The target is a VapC ribonuclease from Verrucomicrobiota, a member of a family best known as the toxins of bacterial toxin-antitoxin systems. The site is a largely hydrophobic stretch running from a helix into a loop, with glutamates nearby, and the binder is a nanobody (VHH).

Target sequence: MFSTLPKTPLLMANLVLPDSNFFVNCARAGTDPFRQLGARSDDYEFATCGMVVLEVCRGRRDPNILRRFQENFGVMIFIPTSNQIWERAAQLAWSLDRKGAIIQAQDVLIAAHALQTDATVLTFDAHFHYIPGLRVVDHLD

Starting nanobody: QVQLVESGGALVQPGGSLRLSCAASGFTFPIHLIRWYRQAPGKEREWVAGMNPVMQILSYEDSVKGRFTISRDDARNTVYLQMNSLKPEDTAVYYCNVISGGRYWGQGTQVTVSS

Numbering is sequential along each chain, with no antibody scheme. Every structure and binding change here is predicted by computer, and none is measured.

At the start, the nanobody's CDR1 and CDR2 cover target residues Phe73 to Phe78. Its Arg35 and Arg103 form salt bridges with target Glu45, and its framework Lys65 pairs with target Glu71. Each trial mutates the current lead, so mutated residues are always the nanobody's and the residues they touch are the target's.

Trial 1 changes Phe29 to Ser in CDR1 and Gly102 to Gln in CDR3. Phe29 has no lasting target contact, and Gly102 only grazes Met12. With these mutations, the modelled complex appears more stable, and it becomes the current lead. Ser29 still makes no steady contact and Gln102 still grazes Met12, so the contacts don't explain the gain.

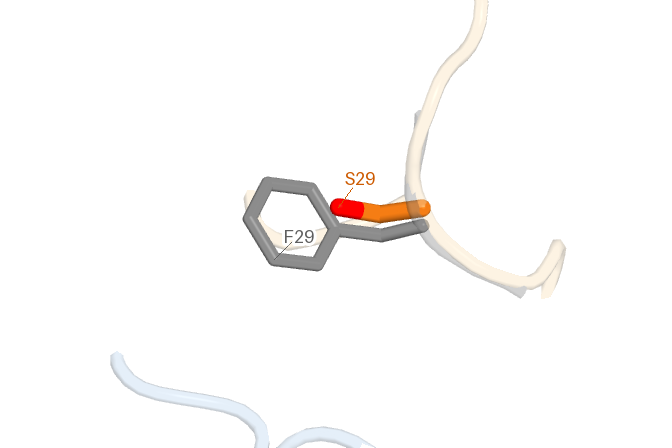
Phe29 to Ser, with the old side chain in gray and the new in orange; target residues are blue in these close-ups, though none is near enough here. Throughout, dashed lines are the polar contacts of just the one model drawn; the discussion ignores those that don't recur across predictions.

Trial 2 changes Leu33 to Thr in CDR1 and Arg103 to Leu. Leu33 sits against target Val75, Met76 and Ile77, while Arg103 pairs with Glu45 and hydrogen bonds to the Ser41 backbone. The prediction is a large regression, with no reliable binding pose. Threonine offers less hydrophobic surface and leucine cannot form a salt bridge, so either could be responsible.

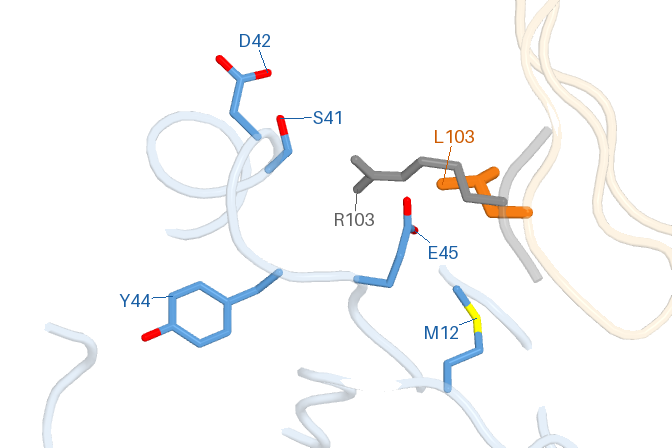
Arg103 to Leu, overlaid on the earlier pose near target Ser41, Asp42 and Glu45.

Trial 3 changes Ile31 to Ala in CDR1 and Met55 to Tyr in CDR2. Ile31 has no steady contact, and Met55 lies against target Phe73 and Phe78. This variant is predicted to bind much more loosely. Tyr55 keeps both phenylalanines and adds Gly74, Ala31 reaches Phe2, and neighboring residues pick up Met1, Thr4 and Pro6. The extra contacts don't account for the loss, though a rigid ring may fit less comfortably than flexible methionine.

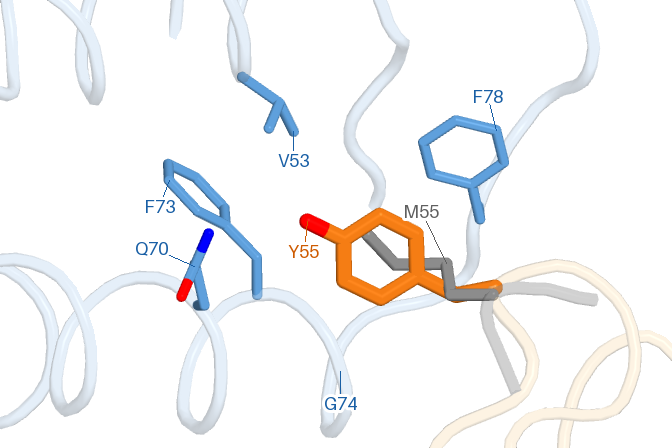
Met55 to Tyr beside target Phe73, Gly74 and Phe78.

Trial 4 combines Leu33 to Ile with Asn52 to Glu in CDR2. Leu33 covers target Val75 to Ile77, and Asn52 hydrogen bonds to the backbone of Gly74 and Met76. The computed complex looks far less stable, and its pose is uncertain. Glutamate lacks asparagine's side-chain hydrogen bond donor, and isoleucine branches closer to the backbone than leucine, which may spoil the fit.

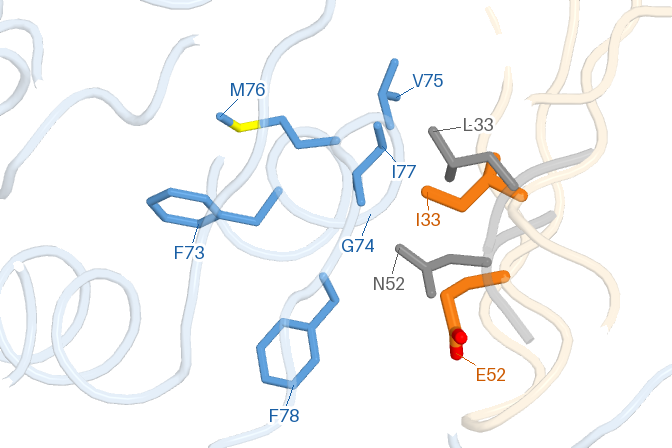
Leu33 to Ile and Asn52 to Glu, overlaid on the earlier pose along target Phe73 to Phe78.

Trial 5 makes two CDR2 mutations, Ile57 to Leu and Ser59 to Arg. Ile57 rests on target Gly74, and Ser59 hydrogen bonds to the Glu71 backbone. Predicted binding falls sharply, with no dependable placement. Arginine near a glutamate sounds attractive, but serine's partner is the backbone, and a long side chain may not fit there.

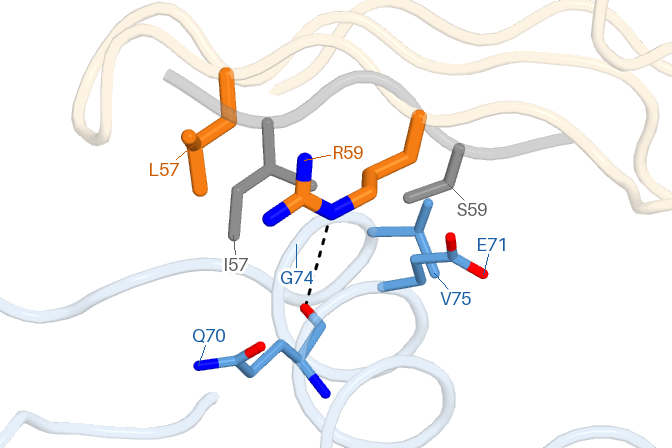
Ile57 to Leu and Ser59 to Arg near target Glu71 and Gly74.

Trial 6 changes Asn52 to Gln and Arg103 to Thr, replacing partners of the target's Gly74 and Met76 backbone and of its Glu45. The result is a much looser predicted binder without a convincing pose. Glutamine keeps the amide but may overshoot by one carbon, while threonine gives up the charge.

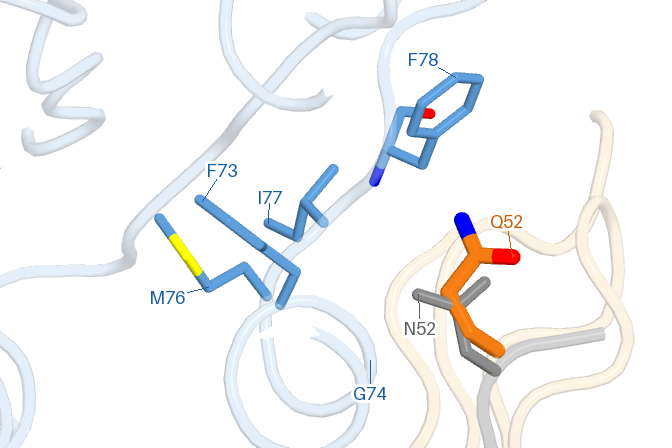
Asn52 to Gln near target Gly74 and Met76.

Trial 7 changes Met55 to Val and Ser59 to Lys, at the contacts with target Phe73 and Phe78 and with the Glu71 backbone. The modelled complex appears far less stable and has no trustworthy pose. Valine has less reach than methionine, and lysine may crowd serine's spot.

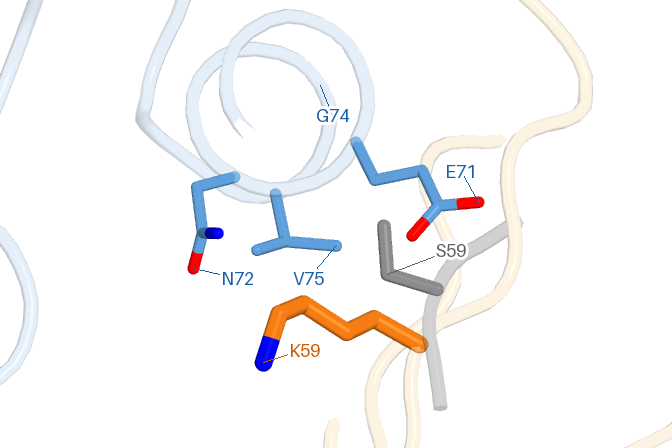
Ser59 to Lys near target Glu71 and Gly74.

Trial 8 changes Leu33 to Phe, over target Val75 to Ile77, and Ser59 to Val, at the Glu71 backbone. This is a large predicted step back, leaving the pose unresolved. Phenylalanine may be too bulky, and valine has no hydroxyl to offer.

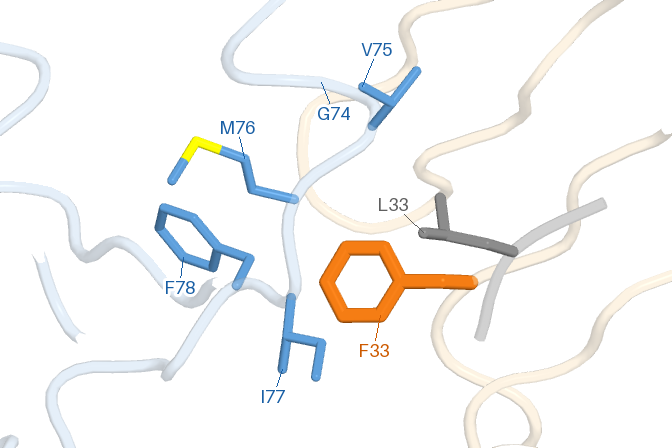
Leu33 to Phe near target Val75, Met76 and Ile77.

Trial 9 changes Leu33 to Arg, Asn52 to Asp and Arg103 to Tyr. The old residues hold the target's Val75 to Ile77 patch, its adjoining backbone and Glu45, respectively. Binding is expected to be far weaker, and no clear pose emerges. Possible causes include placing charge on a hydrophobic patch, losing a hydrogen bond donor and breaking a salt bridge.

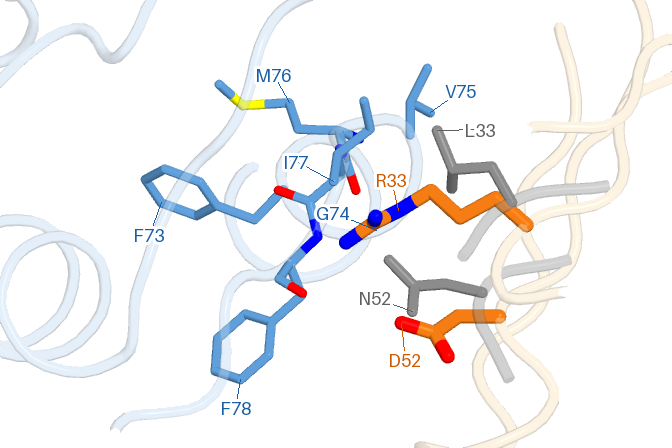
Leu33 to Arg and Asn52 to Asp, overlaid on the earlier pose along target Phe73 to Phe78.

Trial 10 changes His32 to Phe and Leu33 to Ile in CDR1. His32 touches target Pro6, Leu10 and Ile77, and Leu33 shares Ile77 while covering Val75 and Met76. The predicted complex is much less stable, its orientation in doubt. Both Ile33 variants fare badly, hinting that shape matters as well as hydrophobicity, although neither isolates that mutation.

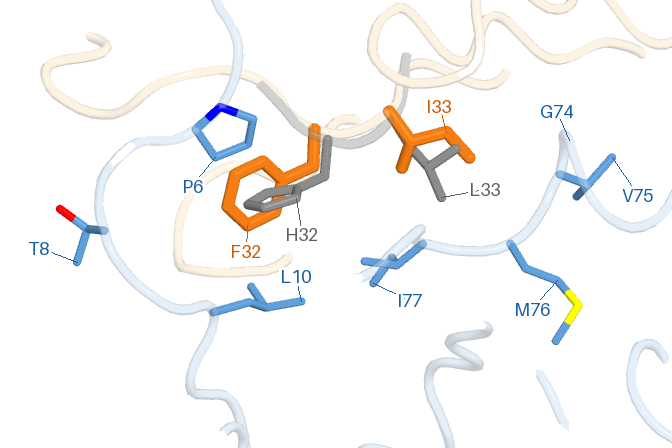
His32 to Phe and Leu33 to Ile near target Pro6, Leu10, Val75 and Ile77.

Trial 11 changes Pro30 to Leu, Asn52 to Asp and Gly101 to Ile. Pro30 meets target Pro6, Asn52 bonds to the Gly74 and Met76 backbone, and Gly101 skims Leu10 to Met12. The prediction drops steeply and gives no reliable pose. Aspartate matches asparagine's size but cannot normally donate a hydrogen bond, though the other mutations could matter too.

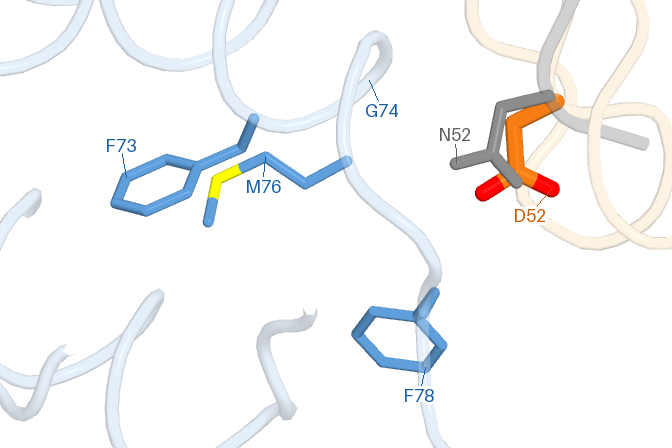
Asn52 to Asp, overlaid on the earlier pose near target Gly74 and Met76.

Trial 12 changes Met55 to Val and Ile57 to Ser, which cover the target's two phenylalanines and Gly74, respectively. The variant is a looser predicted binder. Val55 keeps Phe78 but loses Phe73, Ser57 only brushes Gly74, and Asn52 stops packing against that glycine. New contacts with target Pro6 and Asp42 apparently don't compensate. Since Val55 permits a pose here, Lys59 becomes the likelier reason trial 7 lacks one.

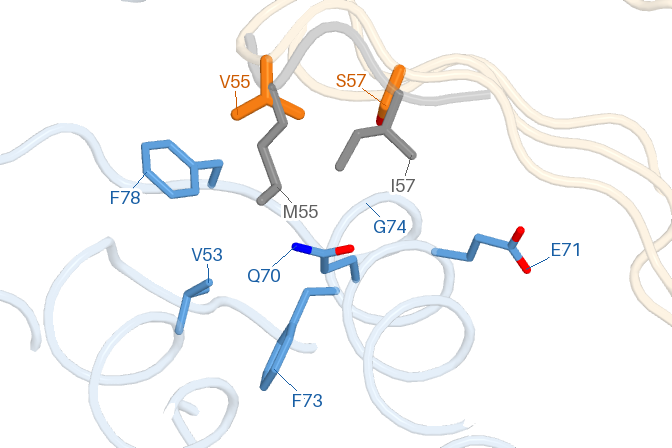
Met55 to Val and Ile57 to Ser near target Phe73, Gly74 and Phe78.

Trial 13 changes Ile31 to Pro, Ile57 to Leu and Arg103 to Tyr. Ile31 has no steady partner, Ile57 rests on target Gly74, and Arg103 holds Glu45 and Ser41. The modelled complex looks far less stable, with no settled pose. Tyrosine cannot replace the salt bridge, and proline may distort CDR1.

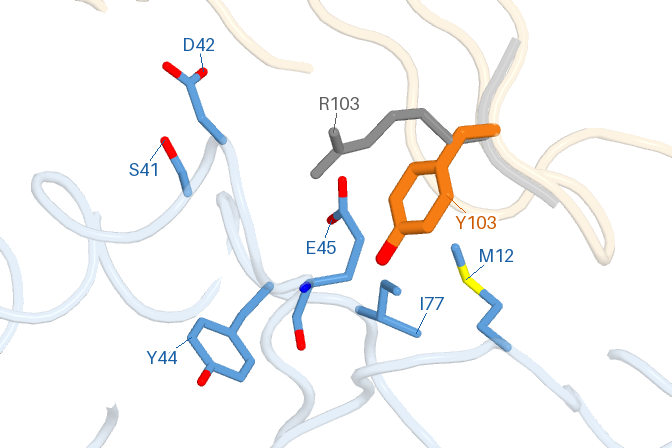
Arg103 to Tyr, overlaid on the earlier pose near target Ser41, Asp42 and Glu45.

Trial 14 changes Arg35 to Lys and Gly101 to Ser. Arg35 pairs with target Glu45, and Gly101 lightly touches Leu10 to Met12. This is a predicted improvement, and both mutations enter the current lead. Lys35 loses the salt bridge and merely grazes Val75, while Ser101 skims Leu11 and Met12. The contacts don't explain the gain, but that particular salt bridge seems dispensable.

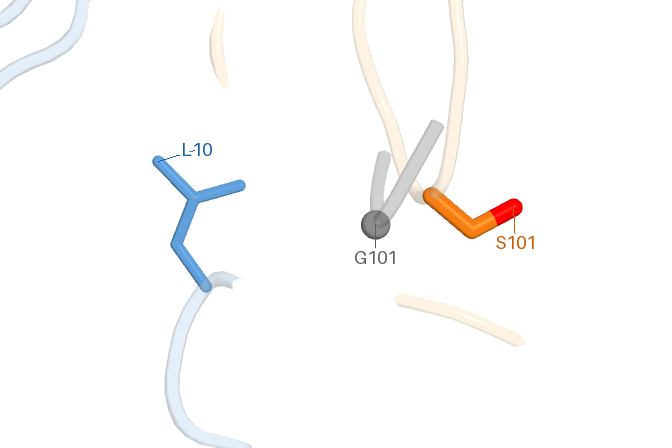
Gly101 to Ser near target Leu10.

Trial 15 changes His32 to Thr and, in CDR2, Val54 to Asp. His32 now lies against target Leu10 and Ile77, and Val54 against Phe78. Predicted binding is far looser, and the pose is unreliable. A carboxylate is probably a poor neighbor for Phe78, though His32's packing is at stake too.

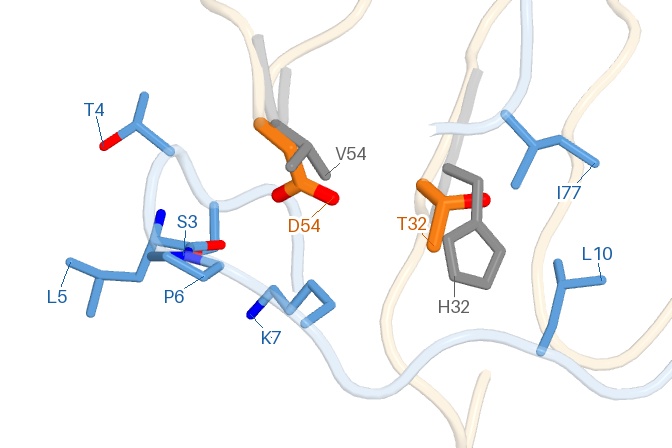
His32 to Thr and Val54 to Asp near target Pro6, Leu10 and Ile77.

Trial 16 pairs His32 to Thr with Gln56 to Gly in CDR2. His32 touches target Leu10 and Ile77, while Gln56 has no steady contact. The computed complex appears much less stable. Neither new residue holds the target, and Arg103 loses a hydrogen bond to the Tyr44 backbone, although Lys35 gains one to the Val75 backbone. Lost packing or a floppier CDR2 could be the cause.

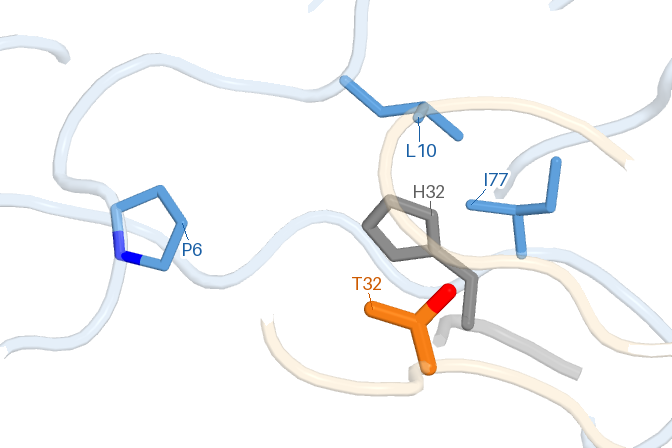
His32 to Thr near target Pro6, Leu10 and Ile77.

Trial 17 changes Asn52 to Phe and Met55 to Ile, replacing partners of the target's Gly74 and Met76 backbone and of Phe73 and Phe78. The prediction is a large regression with no credible pose. Phenylalanine cannot make asparagine's hydrogen bonds, and isoleucine may not span both rings.

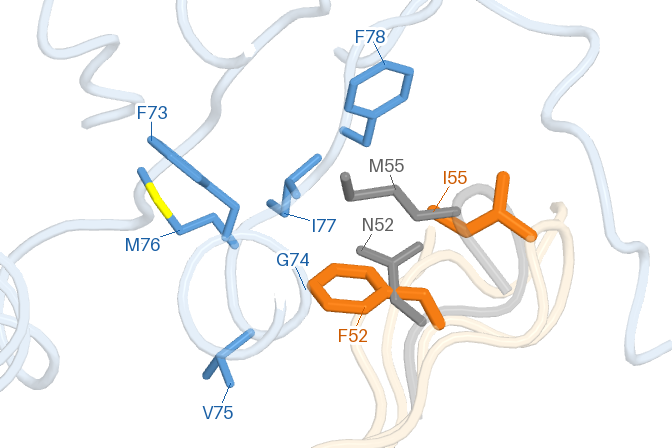
Asn52 to Phe and Met55 to Ile, overlaid on the earlier pose along target Phe73 to Phe78.

Trial 18 changes His32 to Thr, Lys35 to Arg and, in CDR2, Pro53 to Leu. His32 contacts target Leu10 and Ile77, Lys35 grazes Val75, and Pro53 has no steady partner. The variant is predicted to bind more tightly and becomes the current lead. Leu53 nestles against Phe2, Ser3 and Thr4, Thr32 meets Pro6, and Arg35 regains Glu45 while hydrogen bonding to the Val75 backbone. The nanobody's Pro30 also reaches Ser3, and its Ile31 forms backbone-to-backbone hydrogen bonds with Met1 and Ser3. Gripping the target's N-terminus plausibly drives the gain, but no mutation is isolated. Thr32 appears in two poor variants as well, so its value seems to depend on context.

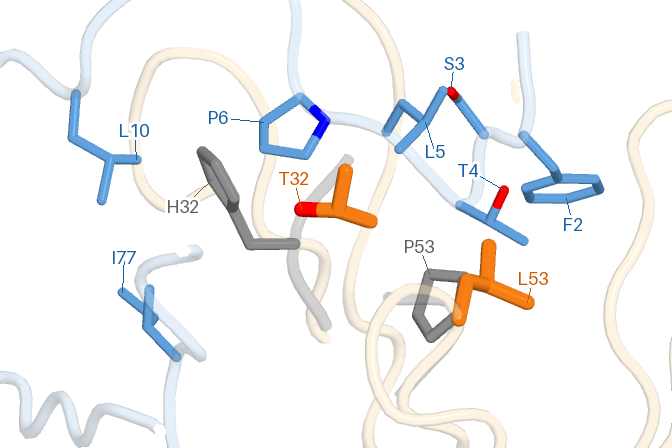
His32 to Thr and Pro53 to Leu near target Phe2, Ser3, Thr4 and Pro6.

That design is the best overall, with a confidently modelled interface and far better predicted binding than the start. It carries Phe29 to Ser, His32 to Thr, Pro53 to Leu, Gly101 to Ser and Gly102 to Gln, with position 35 back to arginine.

Final nanobody: QVQLVESGGALVQPGGSLRLSCAASGFTSPITLIRWYRQAPGKEREWVAGMNLVMQILSYEDSVKGRFTISRDDARNTVYLQMNSLKPEDTAVYYCNVISSQRYWGQGTQVTVSS

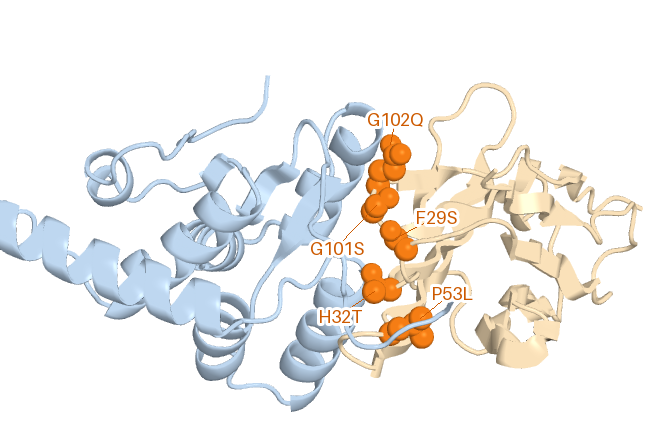
The final complex, with the target pale blue, the nanobody pale orange and side chains that differ from the start as orange spheres.

The predictions favor a binder that covers target Phe73 to Phe78 with well-fitted hydrophobic side chains: Leu33 over Val75 to Ile77, Val54 and Met55 at the phenylalanines, and Ile57 on Gly74. They favor short polar residues, Asn52 and Ser59, for bonding to the target's backbone, and Arg103 for pairing with Glu45, while position 35 takes arginine or lysine. Leu53 and the CDR1 backbone extend the best design onto the target's N-terminus.

They disfavor charge against the hydrophobic patch, long side chains at position 59, and replacing Leu33, Asn52, Met55 or Arg103, even with something similar. Because every trial changes several residues, these are patterns across variants, and no single substitution is tested alone.